Nanobody swaps against an Alphaproteobacteria carboxymethylenebutenolidase

The target was carboxymethylenebutenolidase from Alphaproteobacteria: MGETITLRGADGFEFSAYHEQAFTPRKGGVIVLQEIFGIDRHIRADVERWAKAGYEAIAPSLYDRRERHFTAAHDPEGLAAGVAHARATPLEQALTDIAACRDFLAARGKVFVVGYCYGGSLTWLSAAKVEGIAAAASYYGSLVQANAALRPLCPTIIHLGHTDPGIPADEVEKAVHEHNPDVPVYIYEGAGHGFNNDSPERYNEEAADLARARTRELFENA

The starting nanobody, numbered sequentially rather than by an antibody scheme, was: QVQLVESGGGLVQAGGSLRLSCAASRRISDDYAMAWFRQAPGKEREFVAKIDWGEDITTYGDSVKGRFTISRDKGKNTVYLQMDSLKPEDTAVYYCAAGDIIFSLTHPAEIDYWGQGTQVTVSS

This is the structural model for those sequences.
Amino acid sequence: MGETITLRGADGFEFSAYHEQAFTPRKGGVIVLQEIFGIDRHIRADVERWAKAGYEAIAPSLYDRRERHFTAAHDPEGLAAGVAHARATPLEQALTDIAACRDFLAARGKVFVVGYCYGGSLTWLSAAKVEGIAAAASYYGSLVQANAALRPLCPTIIHLGHTDPGIPADEVEKAVHEHNPDVPVYIYEGAGHGFNNDSPERYNEEAADLARARTRELFENA
Amino acid sequence: QVQLVESGGGLVQAGGSLRLSCAASRRISDDYAMAWFRQAPGKEREFVAKIDWGEDITTYGDSVKGRFTISRDKGKNTVYLQMDSLKPEDTAVYYCAAGDIIFSLTHPAEIDYWGQGTQVTVSS
Repeated sequence: MGETITLRGADGFEFSAYHEQAFTPRKGGVIVLQEIFGIDRHIRADVERWAKAGYEAIAPSLYDRRERHFTAAHDPEGLAAGVAHARATPLEQALTDIAACRDFLAARGKVFVVGYCYGGSLTWLSAAKVEGIAAAASYYGSLVQANAALRPLCPTIIHLGHTDPGIPADEVEKAVHEHNPDVPVYIYEGAGHGFNNDSPERYNEEAADLARARTRELFENA
Repeated sequence: QVQLVESGGGLVQAGGSLRLSCAASRRISDDYAMAWFRQAPGKEREFVAKIDWGEDITTYGDSVKGRFTISRDKGKNTVYLQMDSLKPEDTAVYYCAAGDIIFSLTHPAEIDYWGQGTQVTVSS
């Protein structure tokens, strides 16, 4: 039962976000960062799961400068459209919108960030570049490896699928630990890219359940 | 604009080796990776290997892991694919590719630049 709200970032741009109040006494606020496909049913479901767990949750629509309220099906056409929008969205603009979400949530307590794929990359970057984040959980972000030298400003964990053909999990773990030995990197056997997304082709229930549990534990203890 | 030009394709016996090269027309950004894809007749273009331009880190498709080696020479703006222990099922047009590392670069839609392709034929 979430709703779409409007936020304004430091650059003056107004963007939409999918927002849900905590269903129980509030434990904190969670920013949920989209995959390439926009604020689709999977991202909305993730916002609702956090709300049920006692977190006020918000998912910014990161492509709004290109196309407001973008969402796409998980098929070749949807992938191509999402890629075009991500390509047209400078990372600094995405970080500005994430910071606006942080400002919105911070009035009422601690702020956490979680994100998947495209959003997993932005989660890692946010952990290092956006102040006031209490903890972060990055799922299969392709930019983690190239940015492993960045130092998170908060407790951060990384979840990777061992069979992900685009992200060499063992090499990512090595690169991260070379610069940040205290950042846990969890590698899930039998899980591929997008294992937390409940699309039939990608979902790995065992890996998703464990990764979600580890993420909740991190946020609960931060 | 980046132009990608492949070379080194040809006919080879099963069990043999080939080395493909791909030269880029201008300097590749450290935010990019170079990759190889291939397309067999009647099939979709599939990921073979990629190498991050900045970090020199490599990733391979399951069907070629252990047999193919991707490498780069940043000074020459060139990526290489050493193909060993070739099998008839490796027969395909091989495409050089480049794209932003924010994407996984394992799906053709994620690629910014494509070469024209070079034919590799592995006879039994």

All structures and binding effects described here were predicted by computation, and none was measured.

Step 1 was F103M in CDR3, where the binder's Phe103 rested against target Ile36, Val83, Ala86 and Arg87. The swap was predicted to impair binding severely relative to the parent, the best design so far and here the starting one. The variant could not be placed reliably on the target. A flexible methionine probably filled this largely nonpolar patch less well than a flat ring.

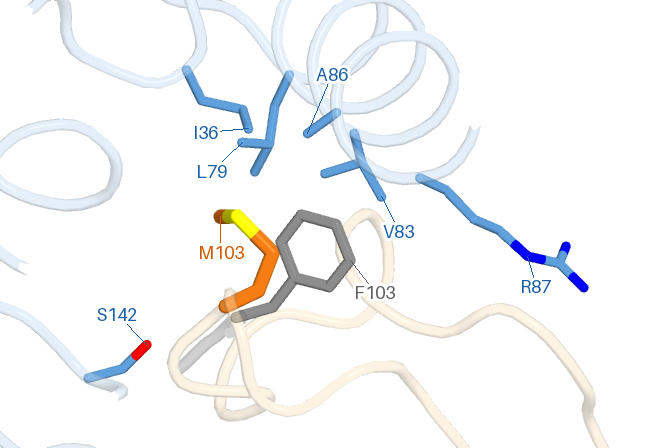
F103M is shown with the old side chain gray, the new one orange, and target Ile36, Leu79, Val83, Ala86, Arg87 and Ser142 blue. In every panel, a dashed line is a polar contact in that particular model; the text goes by what most predictions agree on, which may be fewer bonds.

Step 2 combined T58S+I101L+F103M. In CDR2, Thr58 only grazed target Pro168. In CDR3, Ile101 touched target Leu143 and made a backbone hydrogen bond to target Ser142, while Phe103 occupied its patch. Predicted affinity decreased sharply. Ser58 stayed peripheral, and Leu101 kept the hydrogen bond but lost Leu143. Met103 touched target Ile36, Val83 and Ala86 and gained a backbone hydrogen bond to Ser142, while binder Asp112 took over the packing against target Arg87. Poorer nonpolar fit was a plausible cause, though the swaps' shares were unclear.

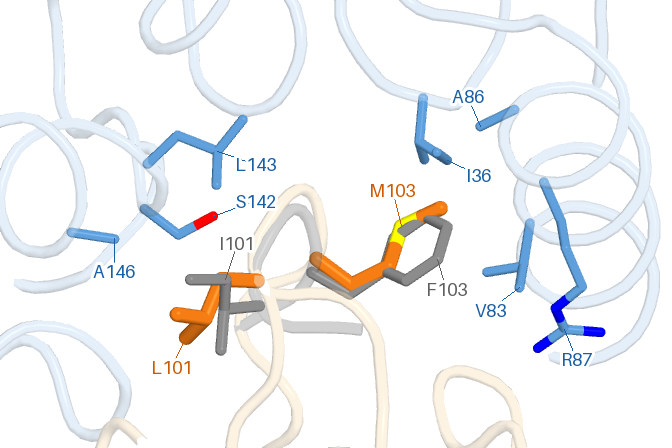
F103M+I101L is shown with target Ile36, Val83, Ala86, Arg87, Ser142, Leu143 and Ala146.

Step 3, I101Y, replaced the isoleucine beside target Ser142 and Leu143. The variant was predicted to bind far worse. No dependable binding arrangement emerged, perhaps because tyrosine was too bulky for that space.

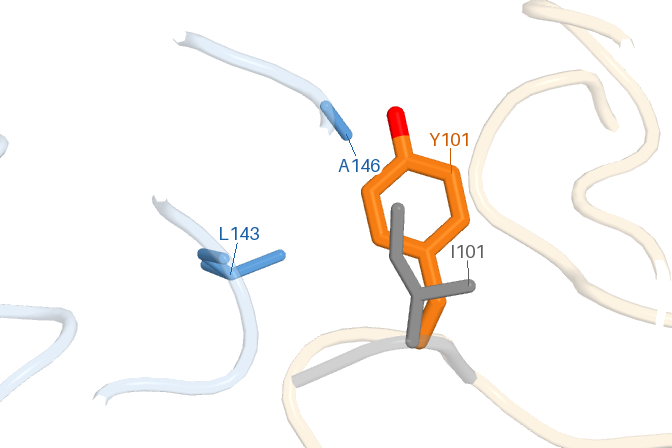
I101Y is shown with target Leu143 and Ala146.

Step 4, F103M+E110S, changed the ring on the target's Ile36 patch along with CDR3's Glu110, which brushed target Val83 and Arg87. The pair was predicted to weaken binding greatly. Its contacts were uncertain, and since F103M alone had done likewise, little could be learned about Ser110.

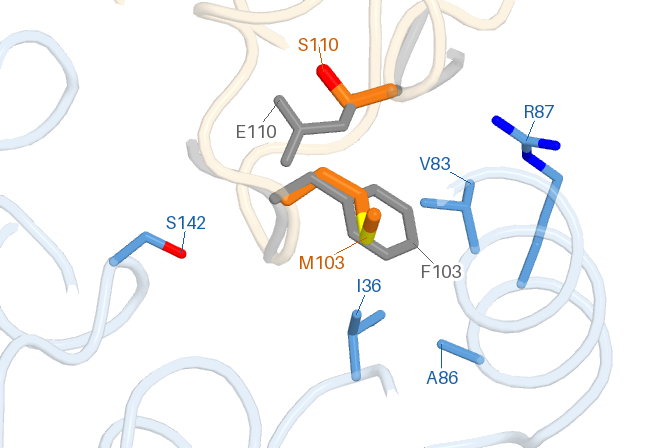
F103M+E110S is overlaid on the parent's pose with target Ile36, Val83, Ala86, Arg87 and Ser142.

Step 5, F103W, enlarged the ring that met target Ile36, Val83, Ala86 and Arg87. Predicted affinity decreased steeply. The variant had no trustworthy placement, suggesting that the patch required a particular size and shape beyond aromatic character.

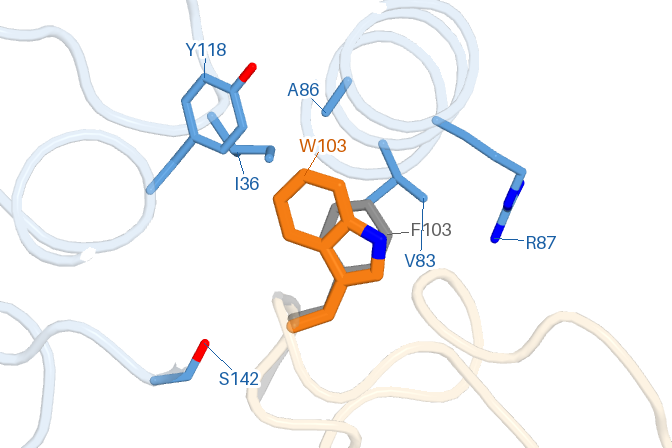
F103W is overlaid on the parent's pose with target Ile36, Val83, Ala86, Arg87, Tyr118 and Ser142.

Step 6 made I101A+H107D+P108E in CDR3. Ile101 contacted target Ser142 and Leu143, His107 lay against target Leu79, and Pro108 had no consistent partner. Together the swaps were predicted to impair binding heavily, and the modelled complex was unreliable. Lost nonpolar bulk, added negative charge or a loop loosened by removing proline could each have contributed.

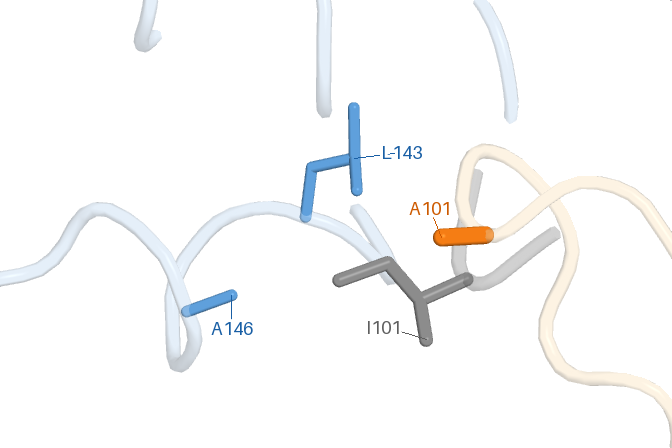
I101A is shown with target Leu143 and Ala146.

Step 7 was S104T in CDR3, where serine made only glancing contact with target Ser142, Gly166 and His193. The swap was predicted to improve binding, and this variant became the parent. Thr104 packed against target Gly166, Ile167 and His193. Its extra methyl group likely filled a small gap while the hydroxyl was retained.

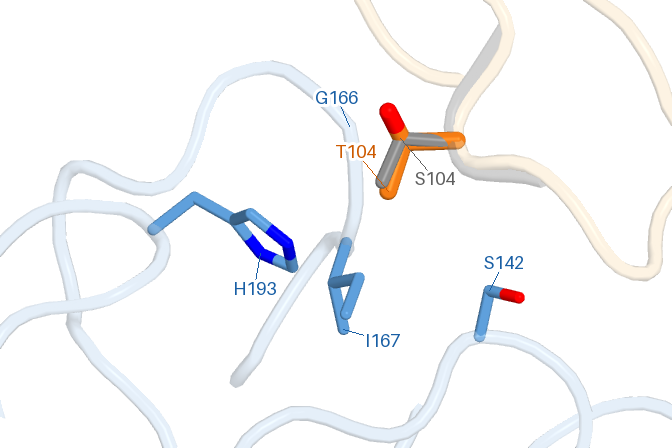
S104T is shown with target Ser142, Gly166, Ile167 and His193.

Step 8, F103Y, added a hydroxyl to the ring facing target Ile36, Val83 and Ala86. This variant was predicted to bind much worse than the parent and could not be positioned with confidence. The patch may have offered the hydroxyl neither room nor a hydrogen-bond partner.

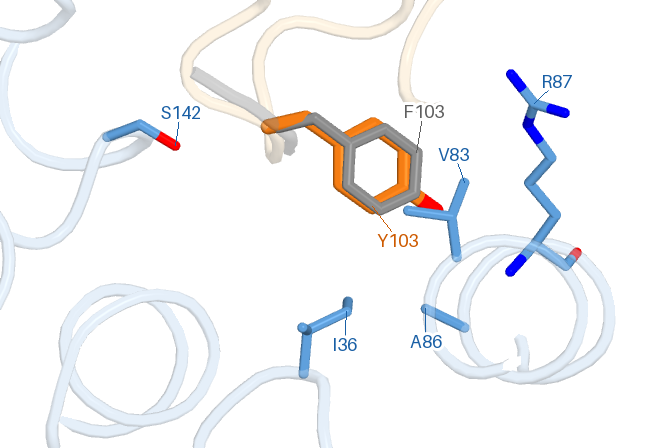
F103Y is shown with target Ile36, Val83, Ala86, Arg87 and Ser142.

Step 9 was I57L in CDR2, where isoleucine leaned on target Gln145. Predicted affinity decreased. Leu57 still touched Gln145, so the contacts did not explain the difference.

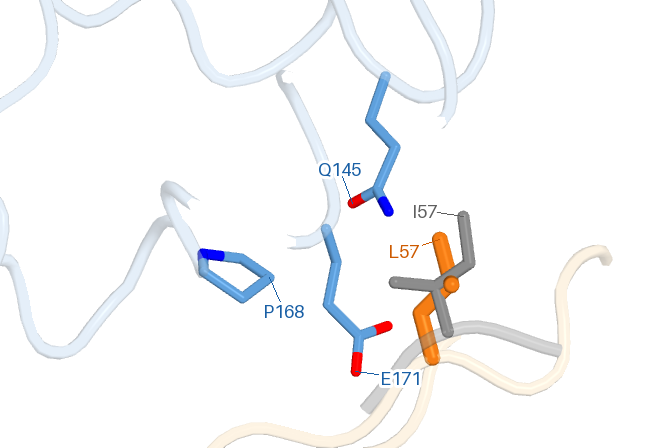
I57L is shown with target Gln145, Pro168 and Glu171.

Step 10, H107I, replaced the histidine lying against target Leu79. The swap was predicted to weaken binding. Ile107 kept that contact, leaving the cause unclear, but a more hydrophobic partner for Leu79 was evidently not enough to help.

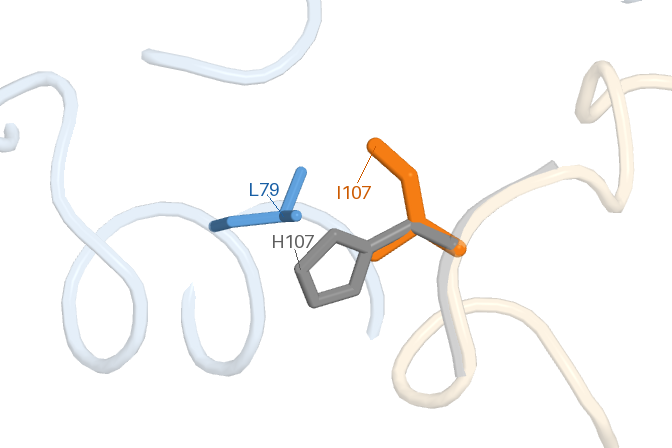
H107I is shown with target Leu79.

Step 11, I102V, shortened a CDR3 residue that touched target Tyr118 and Leu143 and made a backbone hydrogen bond to target Ser142. Predicted affinity was essentially unchanged, and the parent kept Ile102. Val102 preserved all these contacts, so the missing carbon seemed dispensable.

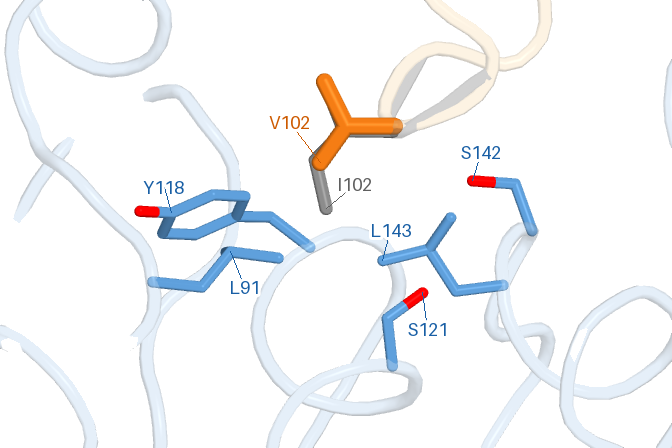
I102V is shown with target Leu91, Tyr118, Ser121, Ser142 and Leu143.

Step 12 paired I57Y+D112E. Ile57 touched target Gln145, and CDR3's Asp112 formed a salt bridge with target Arg87. The pair was predicted to strengthen binding, and both swaps joined Thr104 in the parent. Tyr57 stayed on Gln145, while Glu112 kept the salt bridge and also packed against Arg87. Elsewhere, packing was lost between binder Lys50, Thr104 and Thr106 and target Gly166, His193 and Pro165, respectively. The broader ring or the longer acid may have outweighed those losses, but neither was tried alone.

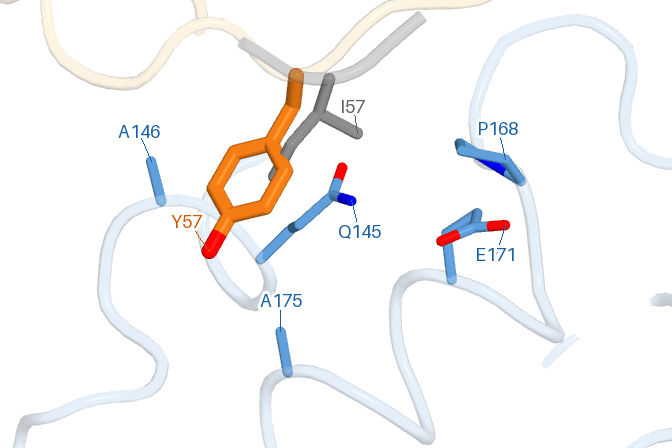
I57Y is shown with target Gln145, Ala146, Pro168, Glu171 and Ala175.

Step 13 was I111L, at a CDR3 position that scarcely reached target Arg87. The variant was predicted to bind about as well as the parent and was not kept. Leu111 remained marginal to the interface, which probably explained the tolerance.

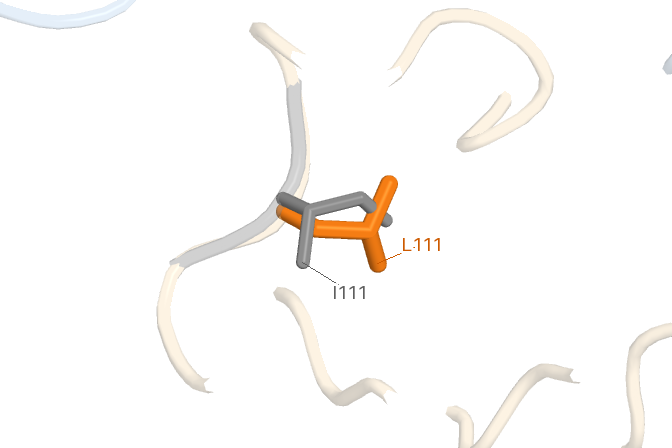
I111L is shown with no target residue near enough to draw.

Step 14, H107N, put a smaller polar residue in place of the histidine on target Leu79. Predicted affinity stayed about level, and the parent was retained. Asn107 held the Leu79 contact, apparently an adequate substitute. Binder Tyr57 and Thr104 gained packing on target Ala146 and Gly166, respectively, while binder Ala109 lost target Ala80.

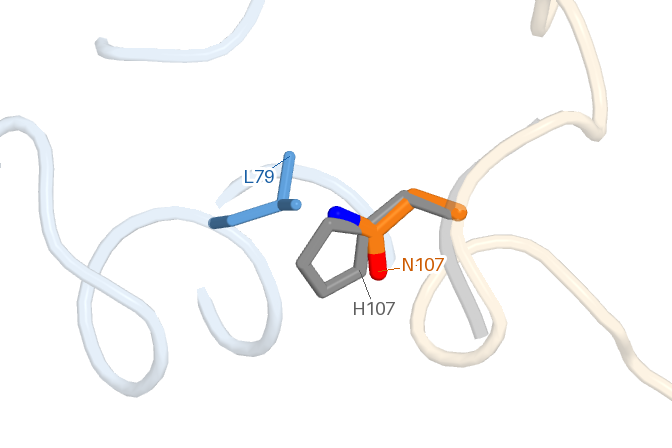
H107N is shown with target Leu79.

Step 15 combined D52F+H107N+I111L. CDR2's Asp52 only skimmed target Ala146, His107 touched target Leu79, and Ile111 lay at the edge of target Arg87. Predicted affinity increased, and all three swaps entered the parent. Phe52 packed against Ala146, while Asn107 and Leu111 matched their predecessors' contacts. Binder Thr59 gained target Pro168, and binder Ala109 lost target Ala80. Because the other two swaps had each been neutral on the same parent, the likeliest cause was a nonpolar ring replacing a charge beside the alanine, although D52F was never tried alone.

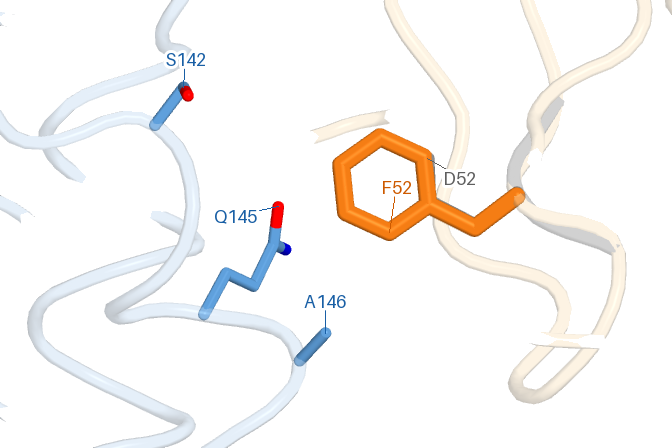
D52F is shown with target Ser142, Gln145 and Ala146.

Step 16 made Y57I+F103W+T104Y. In the parent, Tyr57 touched target Gln145 and Ala175, Phe103 touched target Ile36, Val83 and Ala86, and Thr104 touched target Ile167 and His193. The combination was predicted to impair binding severely and gave no credible bound arrangement. F103W had been similarly damaging alone, and a neighbouring tyrosine may have added crowding.

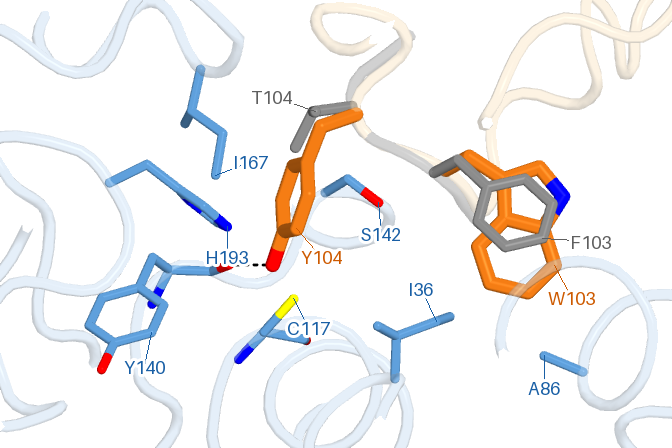
F103W+T104Y is shown with target Ile36, Ala86, Cys117, Tyr140, Ser142, Ile167 and His193.

Step 17, Y57I+T104S+E112D, restored three starting residues. It replaced the tyrosine on target Gln145 and Ala175, the threonine on target Ile167 and His193, and the glutamate paired with target Arg87. The variant was predicted to bind far worse. Ile57 kept only Gln145, and Ser104 merely grazed target Ser142 and Gly166. Asp112 retained both packing and salt bridge with Arg87, and binder Thr106 regained target Pro165. The lost contacts pointed toward binder positions 57 and 104 without separating them.

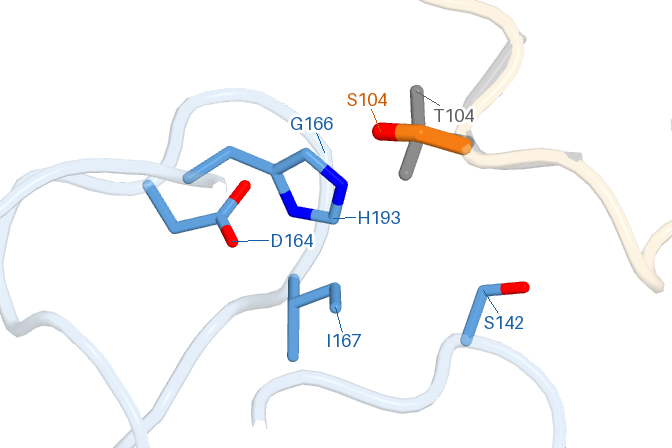
T104S is shown with target Ser142, Asp164, Gly166, Ile167 and His193.

The best design came from step 15 and carried D52F+I57Y+S104T+H107N+I111L+D112E. It was predicted to bind far better than the start, with a confidently modelled interface.

Its sequence was: QVQLVESGGGLVQAGGSLRLSCAASRRISDDYAMAWFRQAPGKEREFVAKIFWGEDYTTYGDSVKGRFTISRDKGKNTVYLQMDSLKPEDTAVYYCAAGDIIFTLTNPAELEYWGQGTQVTVSS

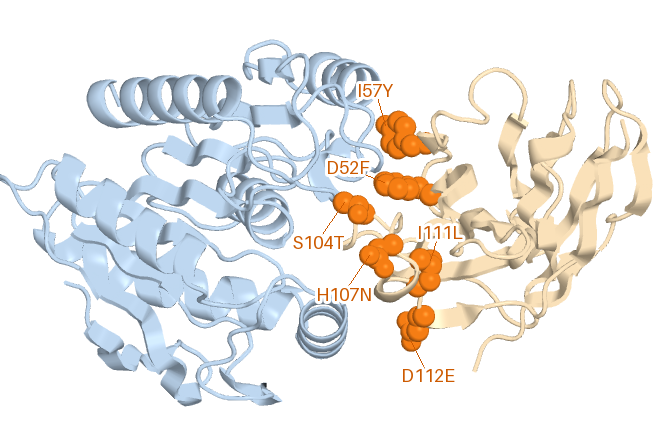
The whole final complex is shown with the target pale blue, the binder pale orange, and side chains differing from the start as orange spheres.

The predictions favored a binder built around a closely fitted CDR3. Binder Ile101 and Ile102 made backbone hydrogen bonds to target Ser142 and covered target Leu143, with valine tolerated at 102. The target's Ile36, Val83 and Ala86 patch preferred phenylalanine at binder position 103, and threonine suited position 104 against target Ile167 and His193. An acid at binder position 112 paired with target Arg87, while histidine or asparagine served at 107 beside target Leu79.

In CDR2, the favored design placed aromatic rings at 52 and 57 against target Ala146, Gln145 and Ala175, though both arrived with other swaps. Binder Lys50 hydrogen-bonded to the backbone of target Gly166, with binder Thr59 packed alongside. The predictions argued against methionine, tyrosine or tryptophan at binder position 103, tyrosine at 101, leucine at 57 and isoleucine at 107. Overall, they favored preserving the nonpolar core and adding packing where side chains had only just reached the target.